Shaping a nanobody against a reactive intermediate/imine deaminase

A leucine stands out from a helix of the target, offering a hydrophobic handhold between an asparagine and a glutamate. The target is a reactive intermediate/imine deaminase from unclassified Betaproteobacteria, possibly just one domain of it, and the binder is a 119-residue nanobody. All structures and binding effects here are computed, and only experiments could confirm them.

Target sequence: MIPVDPHTGERLHGTLTSEAHVIFGNLKLLLEAAGSSLDRLVQVHALIYDSIEYDVLNRVYRQYVANGPPARTVWSAQIEAGFKVQLDVIAAA

Starting nanobody: QVQLQESGGGLVQAGGSLRLSCAASGSISSYINMGWYRQAPGKLRELVAAITNGGLLVYADSVKGRFTISRDNAKNTVYLQMNSLKAEDTAVYYCNALAIPDDEPPDYWGQGTQVTVSS

The predicted pose of the binder on its target:
């Protein structure tokens, strides 16, 4: 079994691009396991560590959420544990 | 580029077991997750099981307790142990890997392996 981080086991730090891919990939799996999908997202709240990276977030986001995009709000702030991106979402069942 | 090769499918009687393998090859530094999807004729493809790079295991409700996903890091291979097989498990099973590619989309898919469960 390959650990995510040998020290914590759950958290990956990296570029905003790499962190966003992990978040969307895990979200995709969790939604699909519940009988939903990324295509059924209704609302996305994204938090990024620095607004200068907004276009980077959008580039990754479009790879996962292309059809019927949800309502989305993006803020910038310092994120707990030094992460560069955080998402909160609502999806239809 | 990543290439995924499934093996281990076939015909099995209900109540039986099969073990699917998916070997990943090609130039890639990390996978975000790897797993298995299945598609029966006339139905949408659905998630069966997945394992993340961090070791989180995800199962569809329909297979929990019967199927087990695992990974062999040395062989860059994921396995799906399928026990207590039922007729409704009949489908083409596809290996999937999510990676960070240069190109879109980030998903890589195998060619599929048929699993047929006879009553």
């Amino acid at each position: 079994m390959i650990p995510v981080d040998p020290h914590t086991g759950e958290r990956l730090h990296g570029t905003l691009t790499s962190e966003a891919h992990v978040i969307f990939g895990n979200l995709k799996l969790l939604l699909e396991a519940a009988g939903s999908s990324l295509d059924r997202l209704v609302q996305v709240h994204a938090l990024i560590y620095d607004s200068i990276e907004y276009d980077v977030l959008n580039r990754v986001y479009r790879q996962y959420v292309a059809n019927g995009p949800p309502a989305r709000t993006v803020w910038s702030a310092q994120i707990e544990a030094g992460f560069k991106v955080q998402l909160d979402v609502i999806a239809a069942a | 580029q990543v290439q995924l090769q499934e093996s281990g499918g076939g015909l099995v009687q209900a109540g039986g077991s099969l073990r699917l393998s998916c070997a990943a090859s090609g130039s890639i530094s990390s996978y975000i997750n790897m797993g298995w999807y299945r598609q029966a004729p006339g139905k949408l493809r659905e998630l069966v099981a997945a394992i993340t790079n961090g070791g989180l295991l995800v199962y569809a409700d329909s297979v929990k307790g019967r199927f087990t996903i695992s990974r062999d890091n040395a062989k860059n291979t994921v396995y799906l142990q399928m026990n207590s097989l039922k007729a409704e498990d009949t489908a083409v099973y596809y290996c999937n890997a999510l990676a960070i590619p240069d190109d879109e989309p980030p998903d890589y898919w195998g060619q599929g392996t048929q699993v047929t469960v006879s009553s």

Numbering runs sequentially along each chain, without an antibody scheme. That leucine, the target's Leu29, initially meets the nanobody's Asn33 in CDR1, Leu47 in the framework, and Ala50 and Val58 in CDR2. Each candidate mutates the best nanobody so far, called the parent, and is compared with it.

Does I32V/A99R compromise binding? Yes, predicted binding is compromised. In the parent, Ile32 of CDR1 rests against target His21, while Ala99 of CDR3 has no stable partner. The candidate trims one side chain and adds a long, charged one, but it cannot be placed reliably on the target, and neither mutation can be blamed alone.

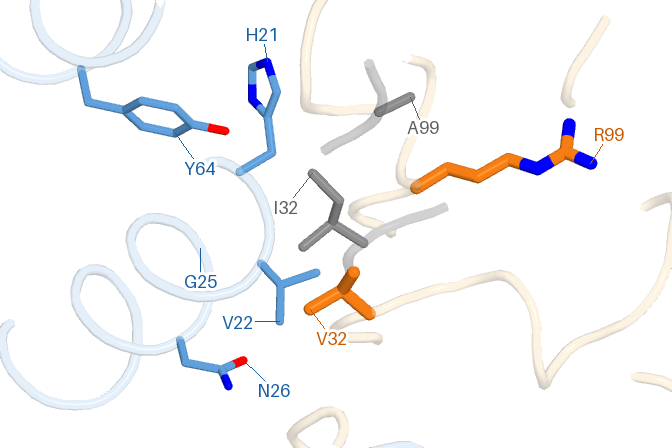
I32V/A99R near target His21, Val22 and Tyr64, with old side chains gray, new ones orange and target residues blue. Throughout, dashed lines are the polar contacts of just the one model drawn; the text follows the consensus of the predictions, so the two can differ.

Does N33W/V58Y reduce the nanobody's affinity for the target? Yes, it reduces the computed affinity. Asn33 and Val58 both lean on target Leu29, and with aromatic replacements no dependable binding arrangement emerges. Two large rings may overcrowd the space around that leucine.

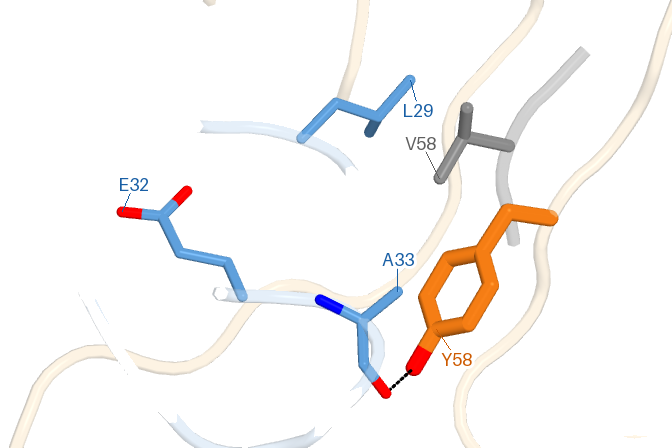
V58Y beside target Leu29, Glu32 and Ala33.

Judge the N33G/G54Y candidate: does binding drop? Yes, it is predicted to drop. Glycine removes the side chain that meets target Leu29, while tyrosine adds bulk at a CDR2 position with no lasting contact. Lost packing or an altered loop could be responsible, but the modelled complex is too uncertain to tell.

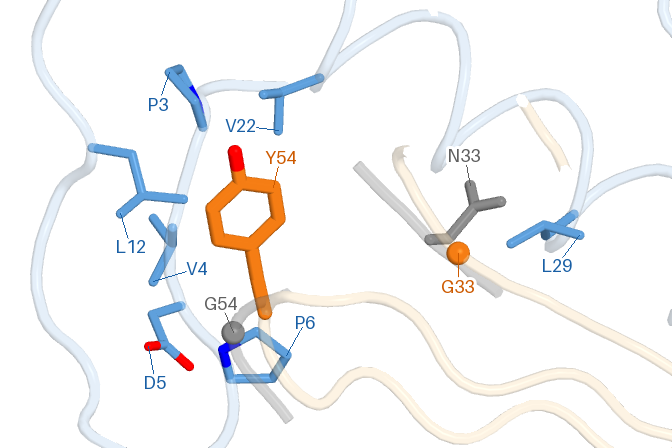
N33G/G54Y with target Pro3 to Pro6, Leu12, Val22 and Leu29.

Does I32D/I100L weaken binding? Yes, in the prediction it does. Both isoleucines lie against target His21, and Ile100, in CDR3, also reaches target Ser18. The new contacts are unresolved. Burying aspartate's charge could be costly, as could leucine's different branching.

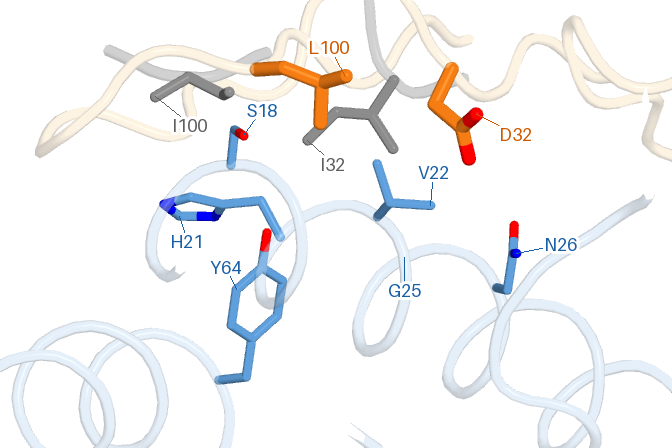
I32D/I100L near target Ser18, His21 and Val22.

If N33D/N53T were made, would binding suffer? Yes, it would be expected to suffer. Aspartate keeps roughly the shape of Asn33 but puts a charge where the parent meets target Leu29, plausibly a poor match. Asn53 in CDR2 has no regular contact to lose, though with no trustworthy placement of the candidate, threonine cannot be cleared.

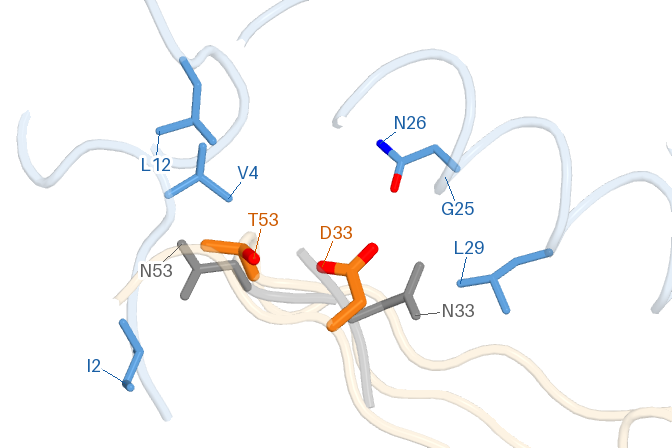
N33D/N53T overlaid on the parent's pose, near target Leu12, Asn26 and Leu29.

Does N53Y/L98G compromise binding? Yes, modelled binding is compromised. Glycine deletes the CDR3 side chain that sits against target Tyr64, and tyrosine enlarges the unengaged position 53. Losing a hydrophobic contact is a reasonable suspect, but how this candidate would sit is unclear.

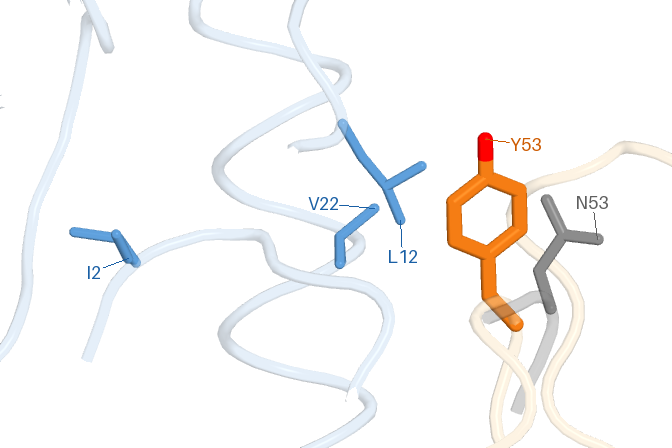
N53Y near target Ile2, Leu12 and Val22.

Does G54L/L98Y reduce affinity? Yes, predicted affinity falls. Leucine replaces a flexible glycine that has no settled partner, and a broader, more polar ring replaces the leucine touching target Tyr64. No reliable complex shows which matters. Both candidates that alter Leu98 fare worse, but each carries a second mutation.

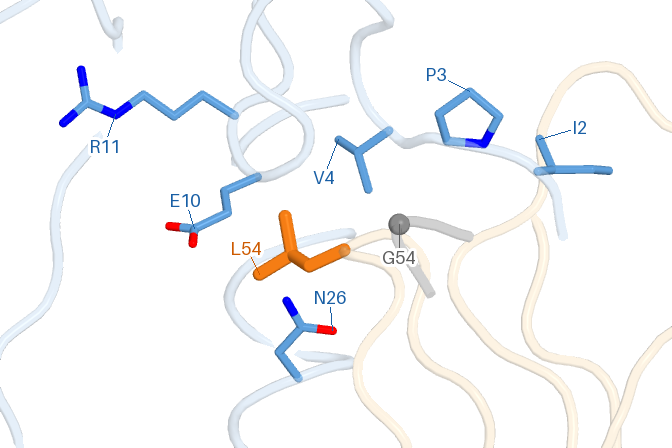
G54L overlaid on the parent's pose, near target Val4, Glu10 and Asn26.

Judge the T52A/E104Y candidate: does binding drop? No, predicted binding holds about steady, and the parent stays. Alanine, like Thr52 of CDR2, only grazes target Asn26 and Leu29, while in CDR3 tyrosine gives up Glu104's faint contact with target Gln63. Elsewhere, the nanobody's Asn33 gains a hydrogen bond to the backbone of target Gly25 and its Ile100 leaves target His21, changes that may offset each other.

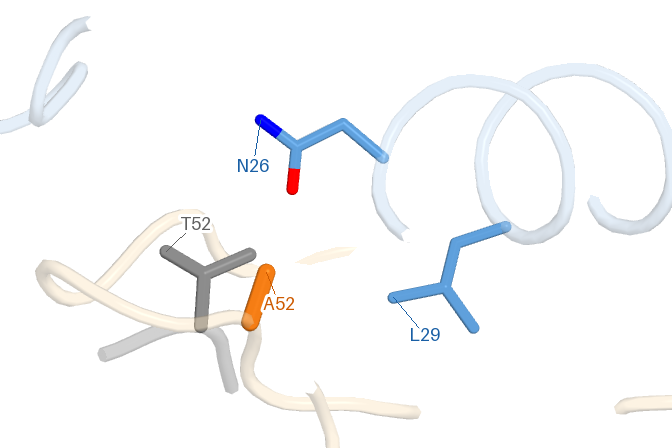
T52A beside target Asn26 and Leu29.

Does N53I weaken binding? No, computed binding looks essentially unaffected. Isoleucine brushes target Leu12 where asparagine had no consistent partner, and the nanobody's Asn33 again bonds to the backbone of target Gly25. The hydrophobic pairing seems too light to matter, and the mutation is not kept.

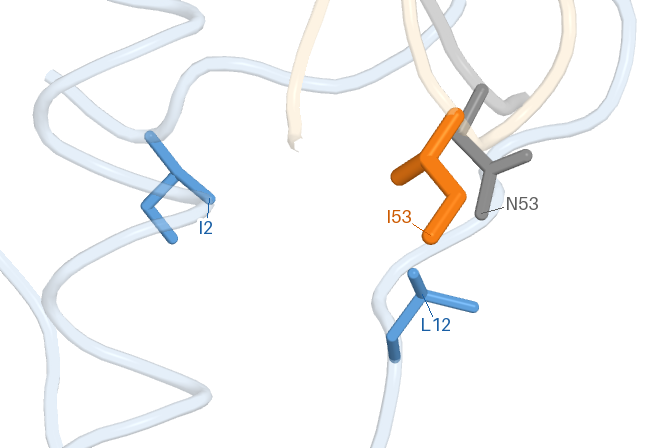
N53I near target Ile2 and Leu12.

If T52A were made alone, would binding suffer? No, it would be expected to hold steady. Alanine still skims target Asn26 but no longer reaches Leu29, suggesting that threonine's hydroxyl and methyl contribute little in this arrangement. The starting design remains the parent.

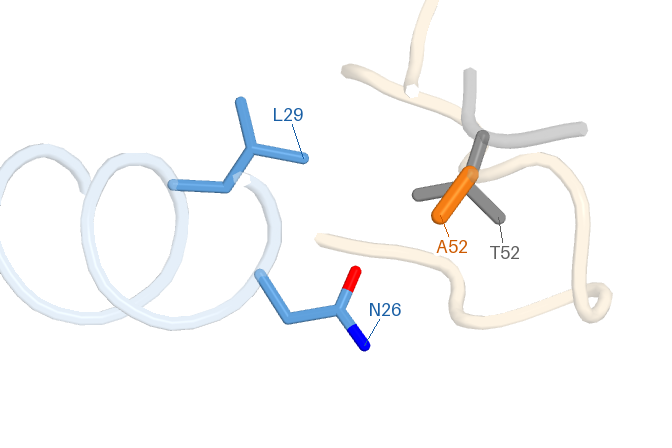
T52A with target Asn26 and Leu29.

Does P106L compromise binding? It doesn't; it greatly strengthens predicted binding, and this candidate becomes the parent. Pro106 in CDR3 lightly touches target Gln63 and Tyr64, whereas leucine has no persistent contact, so its own packing does not explain the gain. The nanobody shifts on the target, and its Gly54 forms a backbone-to-backbone hydrogen bond with target Glu10. Removing proline's rigid ring may let CDR3 relax and the whole binder seat better.

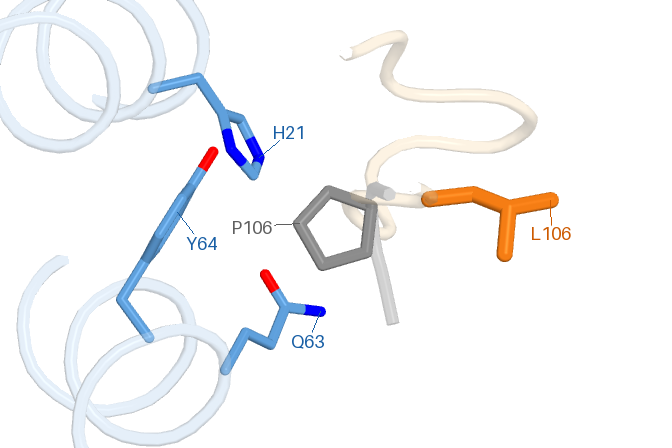
P106L near target His21, Gln63 and Tyr64.

Does G54N/I100V reduce affinity? Yes, it reduces the modelled affinity. Valine preserves Ile100's contact with target His21, but asparagine at position 54 loses the backbone bond to target Glu10. That bond may need glycine's small size or unusual backbone angles, although the shorter valine could also contribute to the loss.

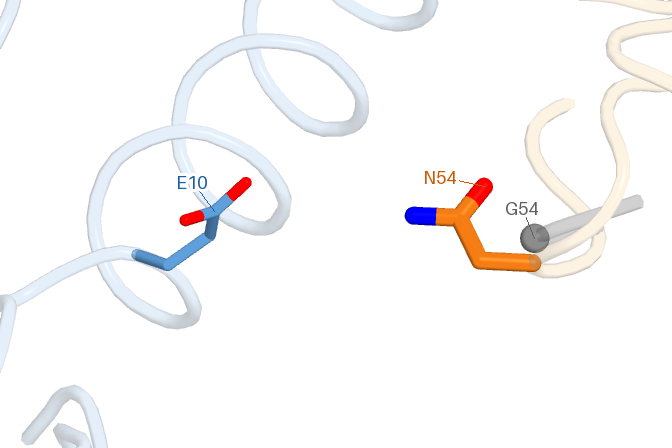
G54N beside target Glu10.

Judge the G54A/D103T candidate: does binding drop? Yes, predicted binding drops steeply. Ala54 loses the bond to target Glu10 and merely brushes target Asp5 and Pro6. In CDR3, Asp103's backbone hydrogen bond with target Gln63 gives way to threonine's glancing contacts with target His21 and Gln63. Losing polar anchors on two loops may explain the size of the fall, but their shares cannot be separated.

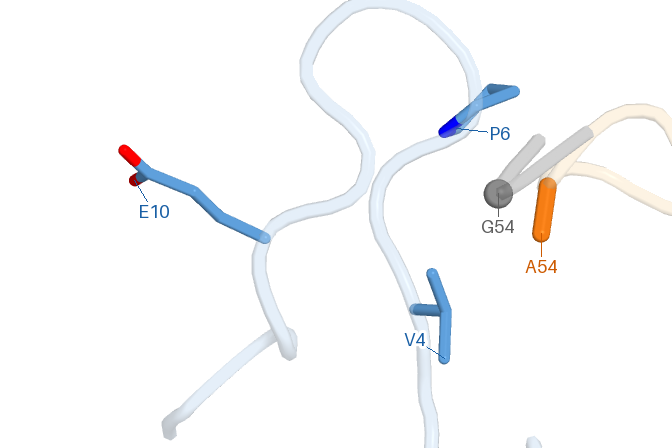
G54A near target Val4, Pro6 and Glu10.

Does I32V/D107H weaken binding? No, it is predicted to strengthen it, and both mutations join P106L in the new parent. Where Ile32 meets target His21, the smaller valine nestles against target Leu12 and Val22, a natural hydrophobic match. In CDR3, Asp107 grazes target Lys28, while histidine finds no steady partner.

Around them, the nanobody's Asn33 gains a hydrogen bond to target Asn26, its Thr52 settles against that same residue, and its Asn53 meets target Leu12. In exchange, framework Tyr37 loses its bond to target Lys28 and its packing against target Glu32, and the nanobody's Gly54 lets go of target Glu10, so that bond appears dispensable. Valine may allow a closer fit, but it is never tested alone, and it also appears in the weaker I32V/A99R, with a different partner and parent.

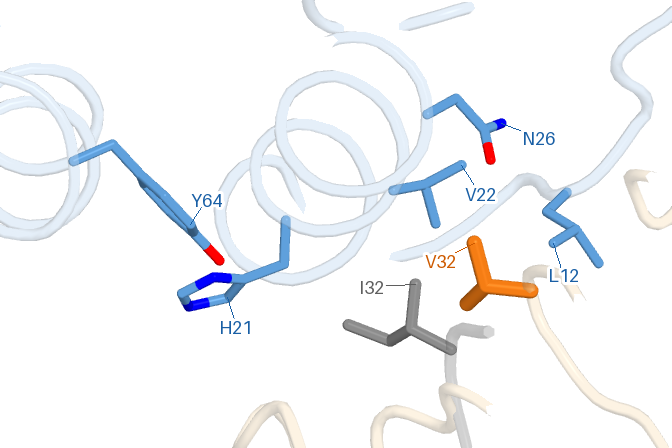
I32V among target Leu12, His21, Val22 and Asn26.

If T52Y were made, would binding suffer? Yes, it would be expected to suffer badly. Thr52 now fits against target Asn26, and the tyrosine candidate has no convincing placement. Since alanine is tolerated here in the starting design, excess bulk is a likely cause.

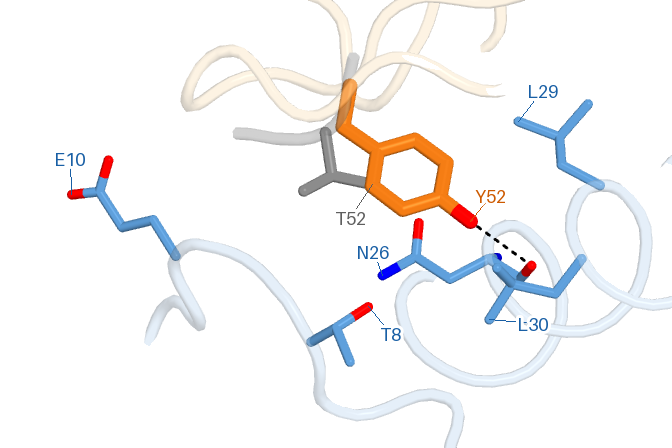
T52Y near target Glu10, Asn26, Leu29 and Leu30.

Does A50E compromise binding? Yes, predicted binding is severely compromised. Ala50 presents just a methyl group to target Leu29. Glutamate's contacts cannot be established, but it probably forces both length and charge into a tight hydrophobic spot.

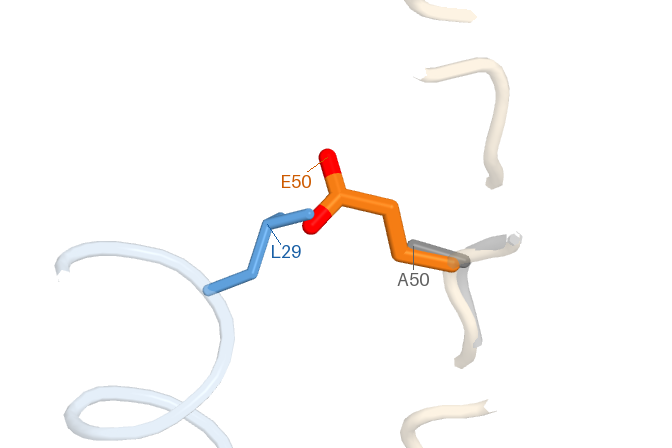
A50E overlaid on the parent's pose, beside target Leu29.

The best design overall is I32V/P106L/D107H, which has a confidently modelled interface and is predicted to bind far better than the starting nanobody.

Final sequence: QVQLQESGGGLVQAGGSLRLSCAASGSISSYVNMGWYRQAPGKLRELVAAITNGGLLVYADSVKGRFTISRDNAKNTVYLQMNSLKAEDTAVYYCNALAIPDDEPLHYWGQGTQVTVSS

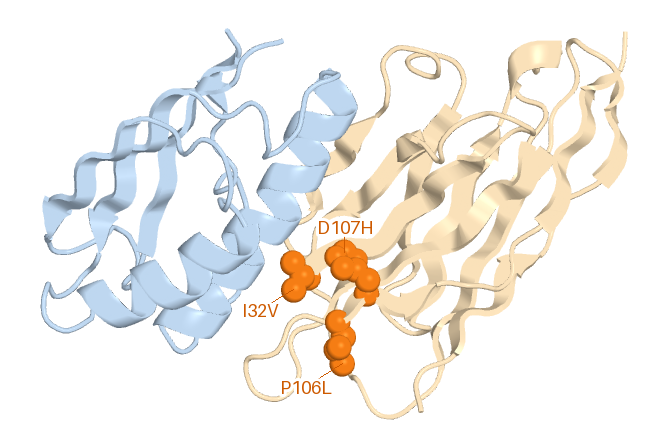
The final complex, with the target pale blue, the binder pale orange and the side chains of I32V/P106L/D107H as orange spheres.

The predictions favor a binder that surrounds target Leu29 with uncharged, nonaromatic side chains: Asn33, Leu47 and a small Ala50. Nearby, the nanobody's Leu56 covers target Leu30 and its Leu98 covers target Gly25. A second nonpolar group places Val32 on target Leu12 and Val22, Ile100 on target Ser18, His21 and Val22, and Pro105 on target His21. Polar residues supply hydrogen bonds, from Asn33 to target Asn26, Tyr37 to target Glu32, and Asp103 to target Thr15.

The predictions also favor leucine over proline at binder position 106, the only gain traced to a single mutation. They argue most clearly against glutamate at position 50 and a large ring at position 52. Less certainly, because the evidence comes from paired mutations, they discourage replacing the nanobody's Asn33, Gly54, Leu98 or Ile100.